Engineer: The site is a mostly helical surface on myoglobin from Trichinella, where aromatic and aliphatic side chains lie among charged ones. How can a 64-residue minibinder cover the oily parts while accommodating the charges?

The target sequence is MKWIFVFITVALGLAYASDTSSCDLIKEQWAKIEINNENGGELYKWFFTEKPEFATYFQLDNVNPAEIAKTERFQALGKAFLERVKKLVNVCDDEKKLKSEVTILKNEHDPRNVGLDQLKQVRPILVKFLQSKTGLTDQQTSAWDEMLKKFEAAYKSL

The starting binder is SAEELRDLGVVFYFMGRPSEEPPEEPIPGLEEFDATLADGSLTDEEFVAKAKAALKEMRDSAFQ

Predicted structure:
């Protein structure tokens, strides 16, 4: 009898805490990252490190990704990217607000023929960036995967 | 490929353009790349050629 109550309490707490804990864990991790030009540049450093085939399109095959990270243009672009991620993180526990932010993002990208398949290409780059800035535990990885599932669900509902 | 160039577009600037902090000055090549992404009338060959030219301009302006 006692063990059944303990098991039921733990199971309900884990299920409930899992939803809130995933978003709270992401918010806690994200708060450690300053959104500035330097970190914006480092995002693109990881992009060209992980996706070197894209450097060919810029004719940057012989340019060190760290040098790309120092350019004002890529720093500004990367900072703006990080600000978008911050907006999604801030609302990850509010389904209605998340859908509103995803709607804005979809409306910005649809005229450019950029859809969910392209937007999902962000994950591996973001993972490397997070690993470099804060480290990334298995629990944090699962929390970001849950966030991506919420993003995809909101995107598809539109 | 055309698919790779579209993937490049989303990573570089579309998600990162919040309405509250727009760039004050035009970024050379970026507007042309954006227009190229939006042009549904291009063949894959035309798209790739225009996209590469725009990205080259963006590169040239960034390292001057």
């Amino acid at each position: 009898m006692k063990w059944i109550f303990v098991f039921i309490t733990v199971a309900l707490g884990l299920a409930y805490a899992s939803d809130t804990s995933s978003c709270d864990l992401i918010k806690e991790q994200w708060a450690k990252i300053e959104i500035n030009n330097e970190n914006g540049g480092e995002l693109y450093k990881w992009f060209f490190t992980e996706k070197p085939e894209f450097a060919t399109y810029f004719q940057l095959d012989n340019v060190n990704p760290a040098e790309i990270a120092k350019t004002e243009r890529f720093q500004a672009l990367g900072k703006a990217f990080l600000e978008r991620v911050k907006k999604l993180v801030n609302v990850c526990d509010d389904e209605k607000k998340l859908k509103s932010e995803v709607t804005i993002l979809k409306n910005e990208h649809d005229p450019r023929n950029v859809g969910l398949d392209q937007l999902k290409q962000v994950r591996p780059i973001l993972v490397k960036f997070l690993q470099s800035k804060t480290g990334l535990t298995d629990q944090q990885t699962s929390a970001w995967d849950e966030m991506l599932k919420k993003f995809e669900a909101a995107y598809k509902s539109l | 490929s055309a698919e790779e160039l579209r993937d490049l577009g989303v990573v570089f600037y579309f998600m990162g353009r919040p309405s509250e902090e727009p760039p004050e000055e035009p970024i050379p090549g970026l507007e042309e790349f954006d227009a190229t992404l939006a042009d549904g009338s291009l063949t894959d060959e035309e798209f790739v050629a225009k996209a590469k030219a725009a990205l080259k301009e963006m590169r040239d302006s960034a390292f001057q």

Analyst: Every structure and binding effect discussed here is a computed prediction, not a measurement. The starting binder has no reliable modelled placement on the target.

Engineer: The first step makes the binder substitutions V10S and P22F, both in helix 1. Neither Val10 nor Pro22 has contacts we can trust. What happens?

Analyst: Predicted binding is improved, and this becomes the working design. Ser10 lies against target Gln118, and Phe22 against target Leu77 and Ala80. The ring plausibly covers a nonpolar patch, though either substitution could be responsible.

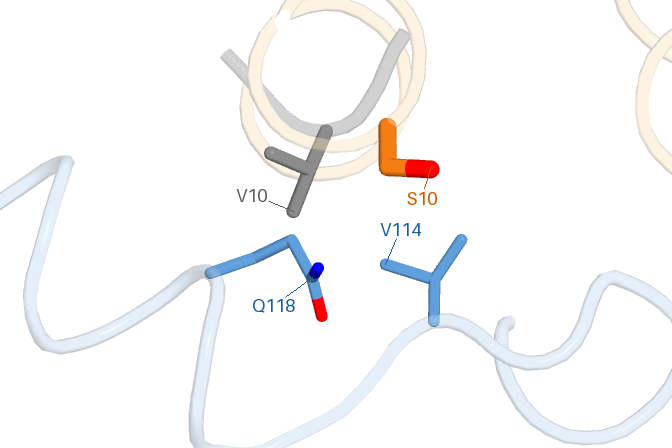
V10S near target Val114 and Gln118, with the old binder overlaid on the new pose, the old side chain gray, the new one orange and target residues blue. Only one of the repeated predictions is pictured each time, with dashes for its possible hydrogen bonds; a bond that most other predictions lack is treated as absent in the text.

Engineer: Next come Y13M and, in helix 3, A62T. Tyr13 touches target His109, Arg112 and Val114, with hydrogen bonds to Arg112 and the Glu108 backbone. Ala62 touches target Arg73 and Phe74.

Analyst: Predicted binding is essentially unchanged, so neither is kept. Met13 retains only packing against Arg112, while Thr62 adds target Thr71 and a hydrogen bond to Arg73. Loss and gain may cancel, or both may matter little.

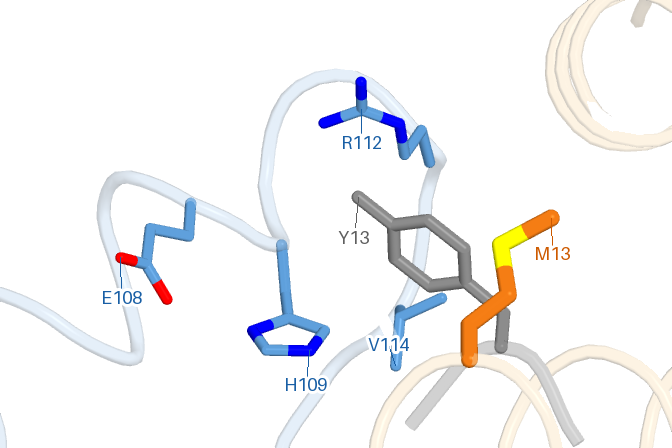
Y13M beside target Glu108, His109, Arg112 and Val114.

Engineer: What about L5K, L8R and M58W? In helix 1, Leu5 contacts target Phe54 and Tyr57, and Leu8 contacts target Lys51, Glu53 and Phe54. Met58, in helix 3, rests on target Phe58.

Analyst: The set is strongly disfavored by the calculation, and no dependable pose remains. Arginine may be repelled by Lys51, the leucine packing may be missed, or tryptophan may be too large. These causes cannot be separated.

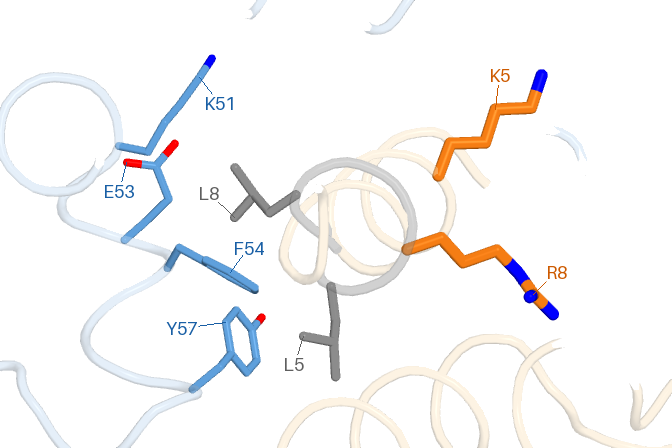
L8R and L5K overlaid on the earlier pose, near target Lys51, Glu53, Phe54 and Tyr57.

Engineer: G16V comes alone. Gly16, in helix 1, only grazes target Tyr44 and Leu77.

Analyst: This improves predicted binding, and Val16 joins the working design. Its side chain meets Leu77 and its backbone hydrogen-bonds to Tyr44. Valine probably fills space that glycine leaves empty, burying more nonpolar surface.

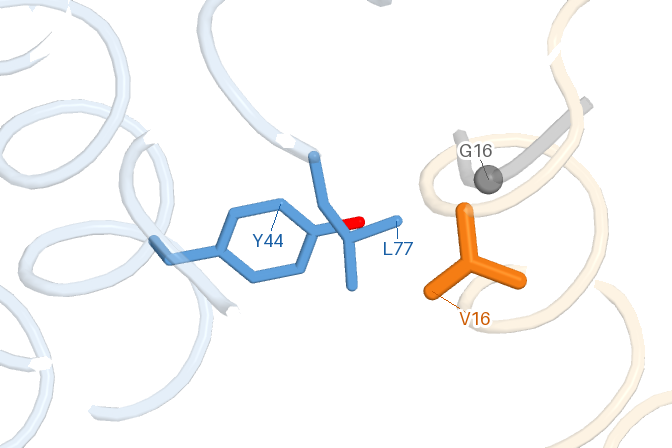
G16V with target Tyr44 and Leu77.

Engineer: And P23L? Pro23, in the loop after helix 1, just brushes target Leu77.

Analyst: The calculation shows no real change, and proline stays. Leu23 reaches target Ala76, Leu77 and Ala80, but other contacts go, including binder Asp7's hydrogen bond to target Gln118. Extra local packing need not improve the whole interface.

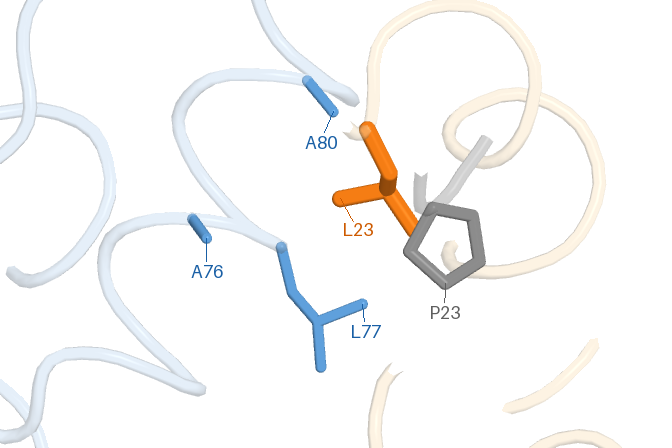
P23L next to target Ala76, Leu77 and Ala80.

Engineer: Now E4I, F12Y and A38G. In helix 1, Glu4 hydrogen-bonds to target Tyr57, and Phe12 sits among target Tyr44, Phe47, Phe54, Phe58 and Phe74. Ala38, in helix 2, skims target Pro111, Arg112 and Asn113.

Analyst: Predicted binding is reduced. Ile4 lies along target Glu53, Phe54 and Tyr57 without the hydrogen bond, and Gly38 remains marginal. Tyr12 keeps Tyr44 and Phe58 and gains target Leu77, but loses the other rings. A hydroxyl may suit this oily pocket poorly, though glycine could also loosen helix 2.

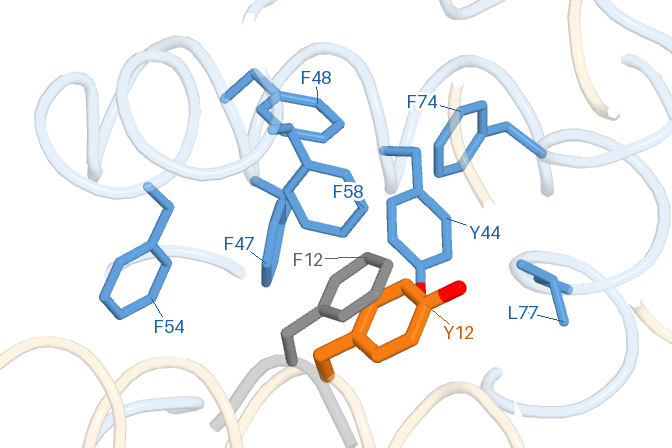
F12Y among target Tyr44, Phe47, Phe54, Phe58, Phe74 and Leu77.

Engineer: R59A and A62K are both in helix 3. Arg59 lies across target Phe58, Gln59 and Leu60 and hydrogen-bonds to Gln59, while Ala62 touches target Arg73.

Analyst: The pair is disfavored by the calculation, and its placement becomes uncertain. Alanine cannot supply arginine's reach or side-chain hydrogen bonds, and lysine would bring positive charge near Arg73. Either could account for it.

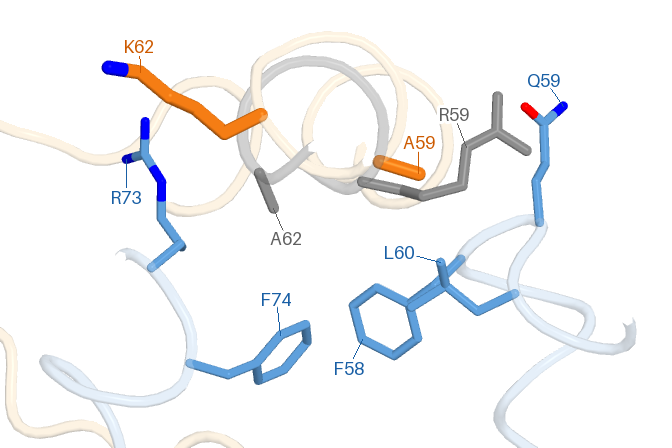
R59A and A62K with target Phe58, Gln59, Leu60, Arg73 and Phe74.

Engineer: How do D7E and P18E fare, in helix 1? Asp7 hydrogen-bonds to target Gln118 and Gln121. Pro18 contacts target Phe81 and Arg84, with a backbone hydrogen bond to the latter.

Analyst: Predicted binding is greatly reduced, with no credible pose. Although Arg84 is nearby, Glu18 may be forced to bury its charge against Phe81. Lengthening the acid at position 7 could also contribute.

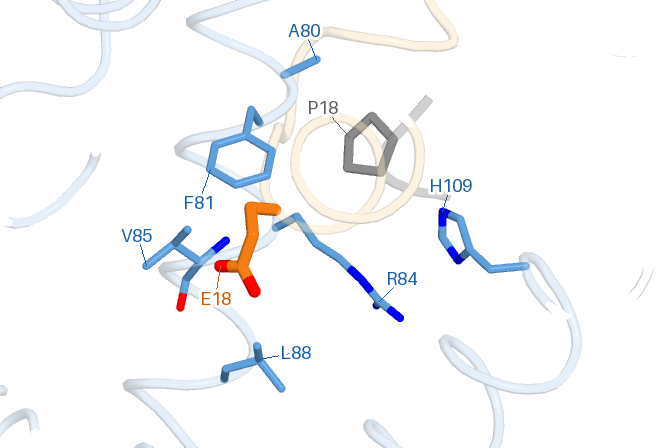
P18E overlaid on the earlier pose, near target Phe81, Arg84, Val85 and Leu88.

Engineer: Then there are E4R and F12L. Glu4 still bonds to target Tyr57, and Phe12 occupies the target's aromatic pocket.

Analyst: The calculation disfavors them. Arg4 forms a salt bridge with target Glu53 but loses the Tyr57 hydrogen bond, and Leu12 touches only target Tyr44 and Phe58. Phenylalanine seems to fill the pocket better than leucine or tyrosine, although both comparisons also replace Glu4.

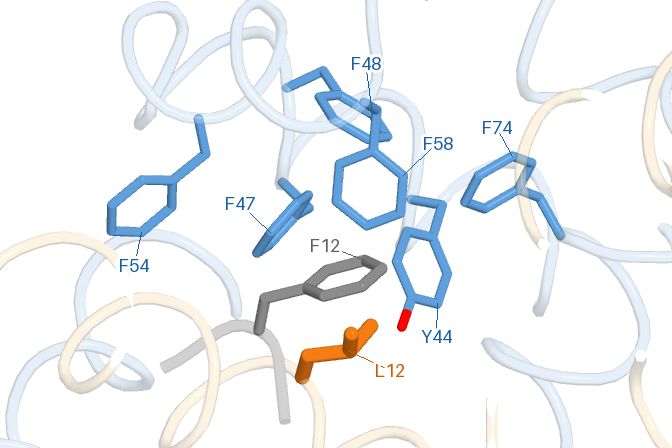
F12L among target Tyr44, Phe47, Phe54, Phe58 and Phe74.

Engineer: What does S10P do? Ser10 currently touches target Val114 and Gln118.

Analyst: It reduces predicted binding, so serine remains. Pro10 has the same neighbors, so those contacts offer no explanation. Proline lacks the amide hydrogen a helix uses and may distort helix 1, which would fit the loss of binder Asp7's bond to target Gln118.

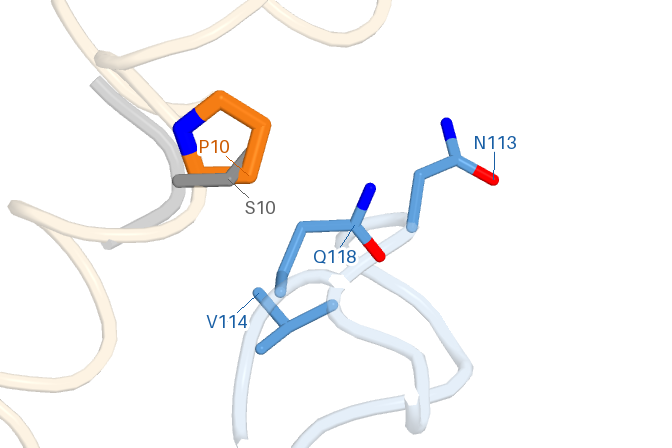
S10P beside target Asn113, Val114 and Gln118.

Engineer: The next step pairs P18F with L30F. Pro18 rests on target Phe81 and Arg84, while Leu30, in helix 2, makes no consistent contact with the target.

Analyst: Predicted binding is greatly improved, and both enter the working design. Phe18 keeps those partners and extends to target Val85, Leu88 and Leu105. Filling this hydrophobic pocket is the likely reason, and removing proline may also help the helix. Phe30 still has no regular target partner, but it could contribute through the binder's fold.

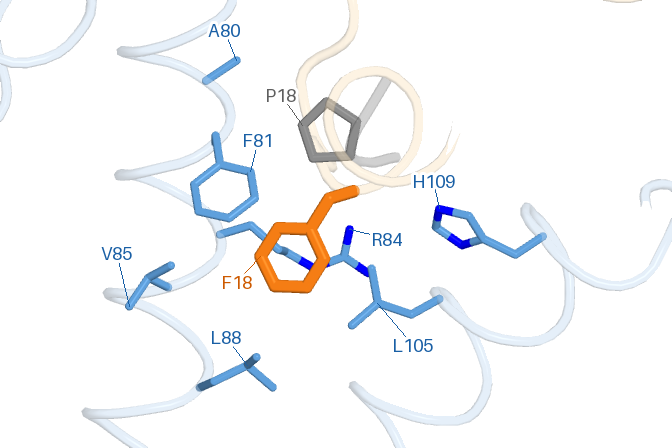
P18F with target Phe81, Arg84, Val85, Leu88 and Leu105.

Engineer: S19F puts another ring next door. Ser19 touches target Ala80.

Analyst: That is strongly disfavored by the calculation, which no longer settles on a pose. The helices probably approach too closely here to admit a large side chain.

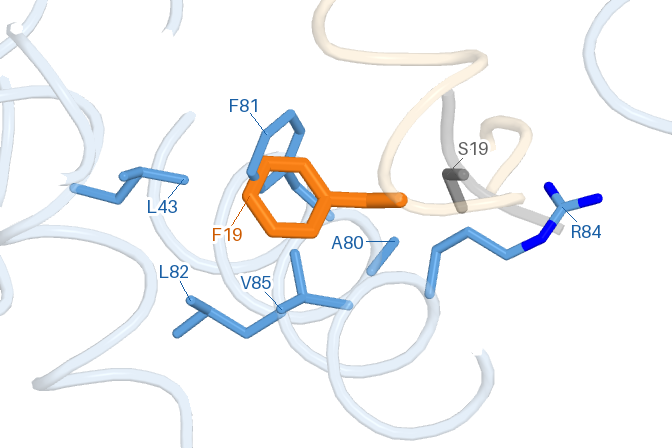
S19F overlaid on the earlier pose, near target Ala80, Phe81 and Arg84.

Engineer: Consider S1M and D34N. Ser1, at the binder's tip, makes a backbone hydrogen bond to target Tyr57. Asp34, in helix 2, forms a salt bridge with target Arg112.

Analyst: Predicted binding is sharply reduced, and the placement is unreliable. Asparagine resembles aspartate in shape but lacks its charge, while methionine could in principle keep a backbone bond. That points toward the salt bridge without isolating it.

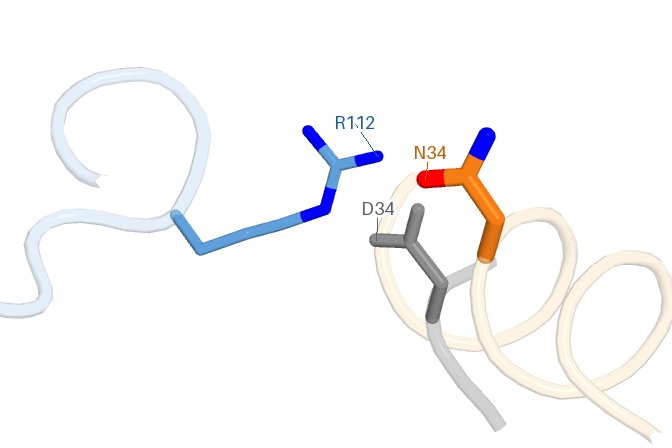
D34N overlaid on the earlier pose, beside target Arg112.

Engineer: What of D7M and L37M? At this stage, neither Asp7 nor helix 2's Leu37 touches the target consistently.

Analyst: The calculation heavily disfavors the pair and finds no trustworthy pose. Direct contacts do not explain this. An effect on the binder's own structure is possible.

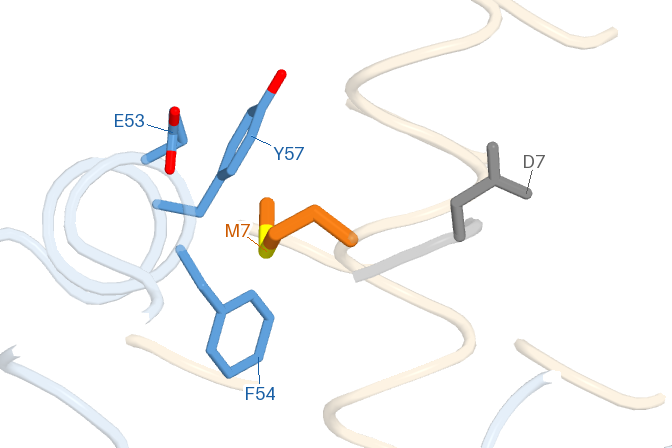
D7M overlaid on the earlier pose, with target Glu53, Phe54 and Tyr57.

Engineer: Now L5E, P23L and M58F. Leu5 contacts target Tyr57, Pro23 has no stable partner, and Met58 only grazes target Phe58 and Arg73.

Analyst: Predicted binding is much improved, and all three are carried forward. Glu5 lies against Tyr57 and hydrogen-bonds to it through the backbone, and Leu23 covers target Leu77 and Ala80. Binder Phe58 nestles against target Phe58, Arg73, Phe74 and Leu77, perhaps fitting where tryptophan is too bulky. That ring is a plausible main contributor, since P23L alone makes no difference in the earlier background, but the credit belongs to the set.

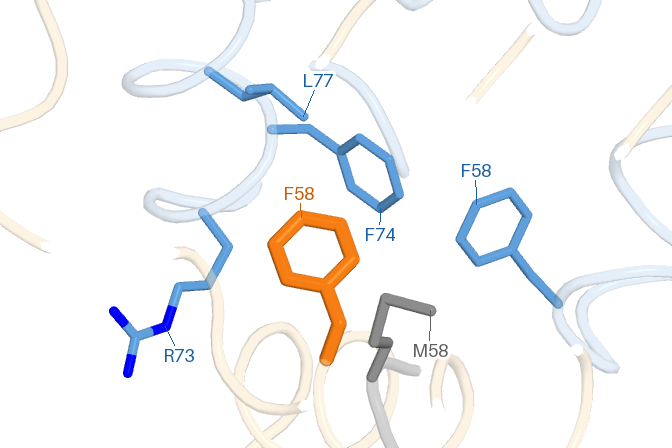
M58F with target Phe58, Arg73, Phe74 and Leu77.

Engineer: And M15R with S19M, in helix 1? Met15 sits among target Tyr44, Phe47, Phe81 and Val122. Ser19 touches target Ala80 and Phe81 and hydrogen-bonds to the Phe81 backbone.

Analyst: They are strongly disfavored by the calculation, leaving no convincing pose. Arginine would put a charge in a hydrophobic pocket. Methionine at 19 would forfeit the hydroxyl and probably crowd the target, as phenylalanine seems to. Either might suffice.

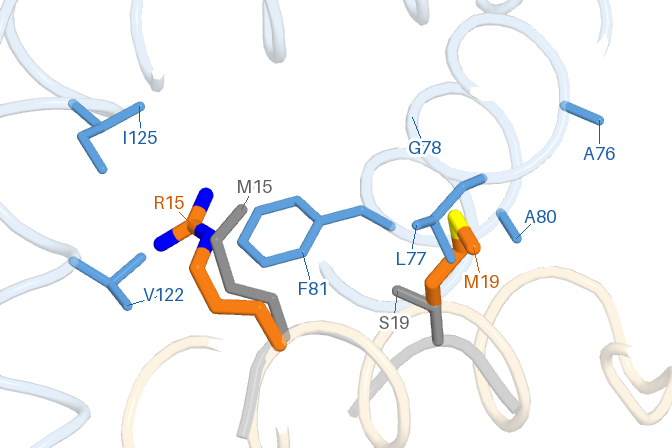
M15R and S19M overlaid on the earlier pose, near target Ala80, Phe81, Val122 and Ile125.

Engineer: Which design is best overall?

Analyst: The one carrying L5E, V10S, G16V, P18F, P22F, P23L, L30F and M58F. Its predicted binding is greatly improved over the start, and its interface is modelled with confidence.

Its sequence is SAEEERDLGSVFYFMVRFSEEFLEEPIPGFEEFDATLADGSLTDEEFVAKAKAALKEFRDSAFQ

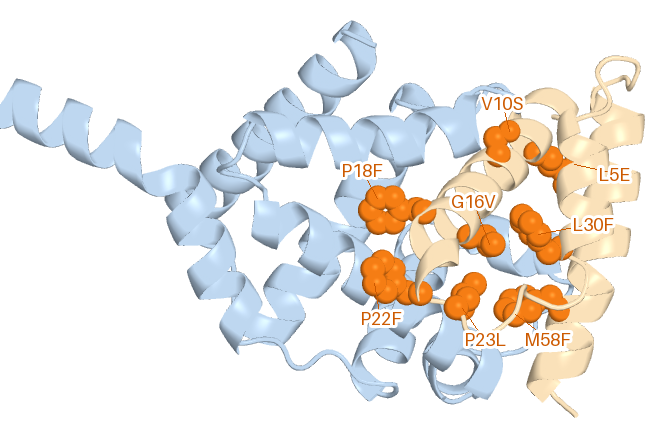
The final complex, with the target pale blue, the binder pale orange and side chains that differ from the start as orange spheres.

Engineer: So what does this target want from a binder?

Analyst: The predictions favor a largely hydrophobic face on helix 1. Binder Phe12 and Met15 fill the region around target Tyr44 and Phe47, Phe14 lies by target His109 and Val122, and Phe18 reaches target Val85, Leu88 and Leu105. Binder Val16 covers target Leu77, Phe22 and Leu23 meet target Ala80, and helix 3 adds a ring at position 58 against target Phe58 and Phe74.

Around this core, they favor keeping small serines at binder positions 10 and 19, Asp34 opposite target Arg112, and Arg59 along the target's Gln59 loop. The clearest things to avoid are proline at 10 and bulk at 19. From substitutions made only in combination, the predictions also caution against charge at 15 or 18, positive residues at 5, 8 or 62, and replacing Phe12 or Asp7.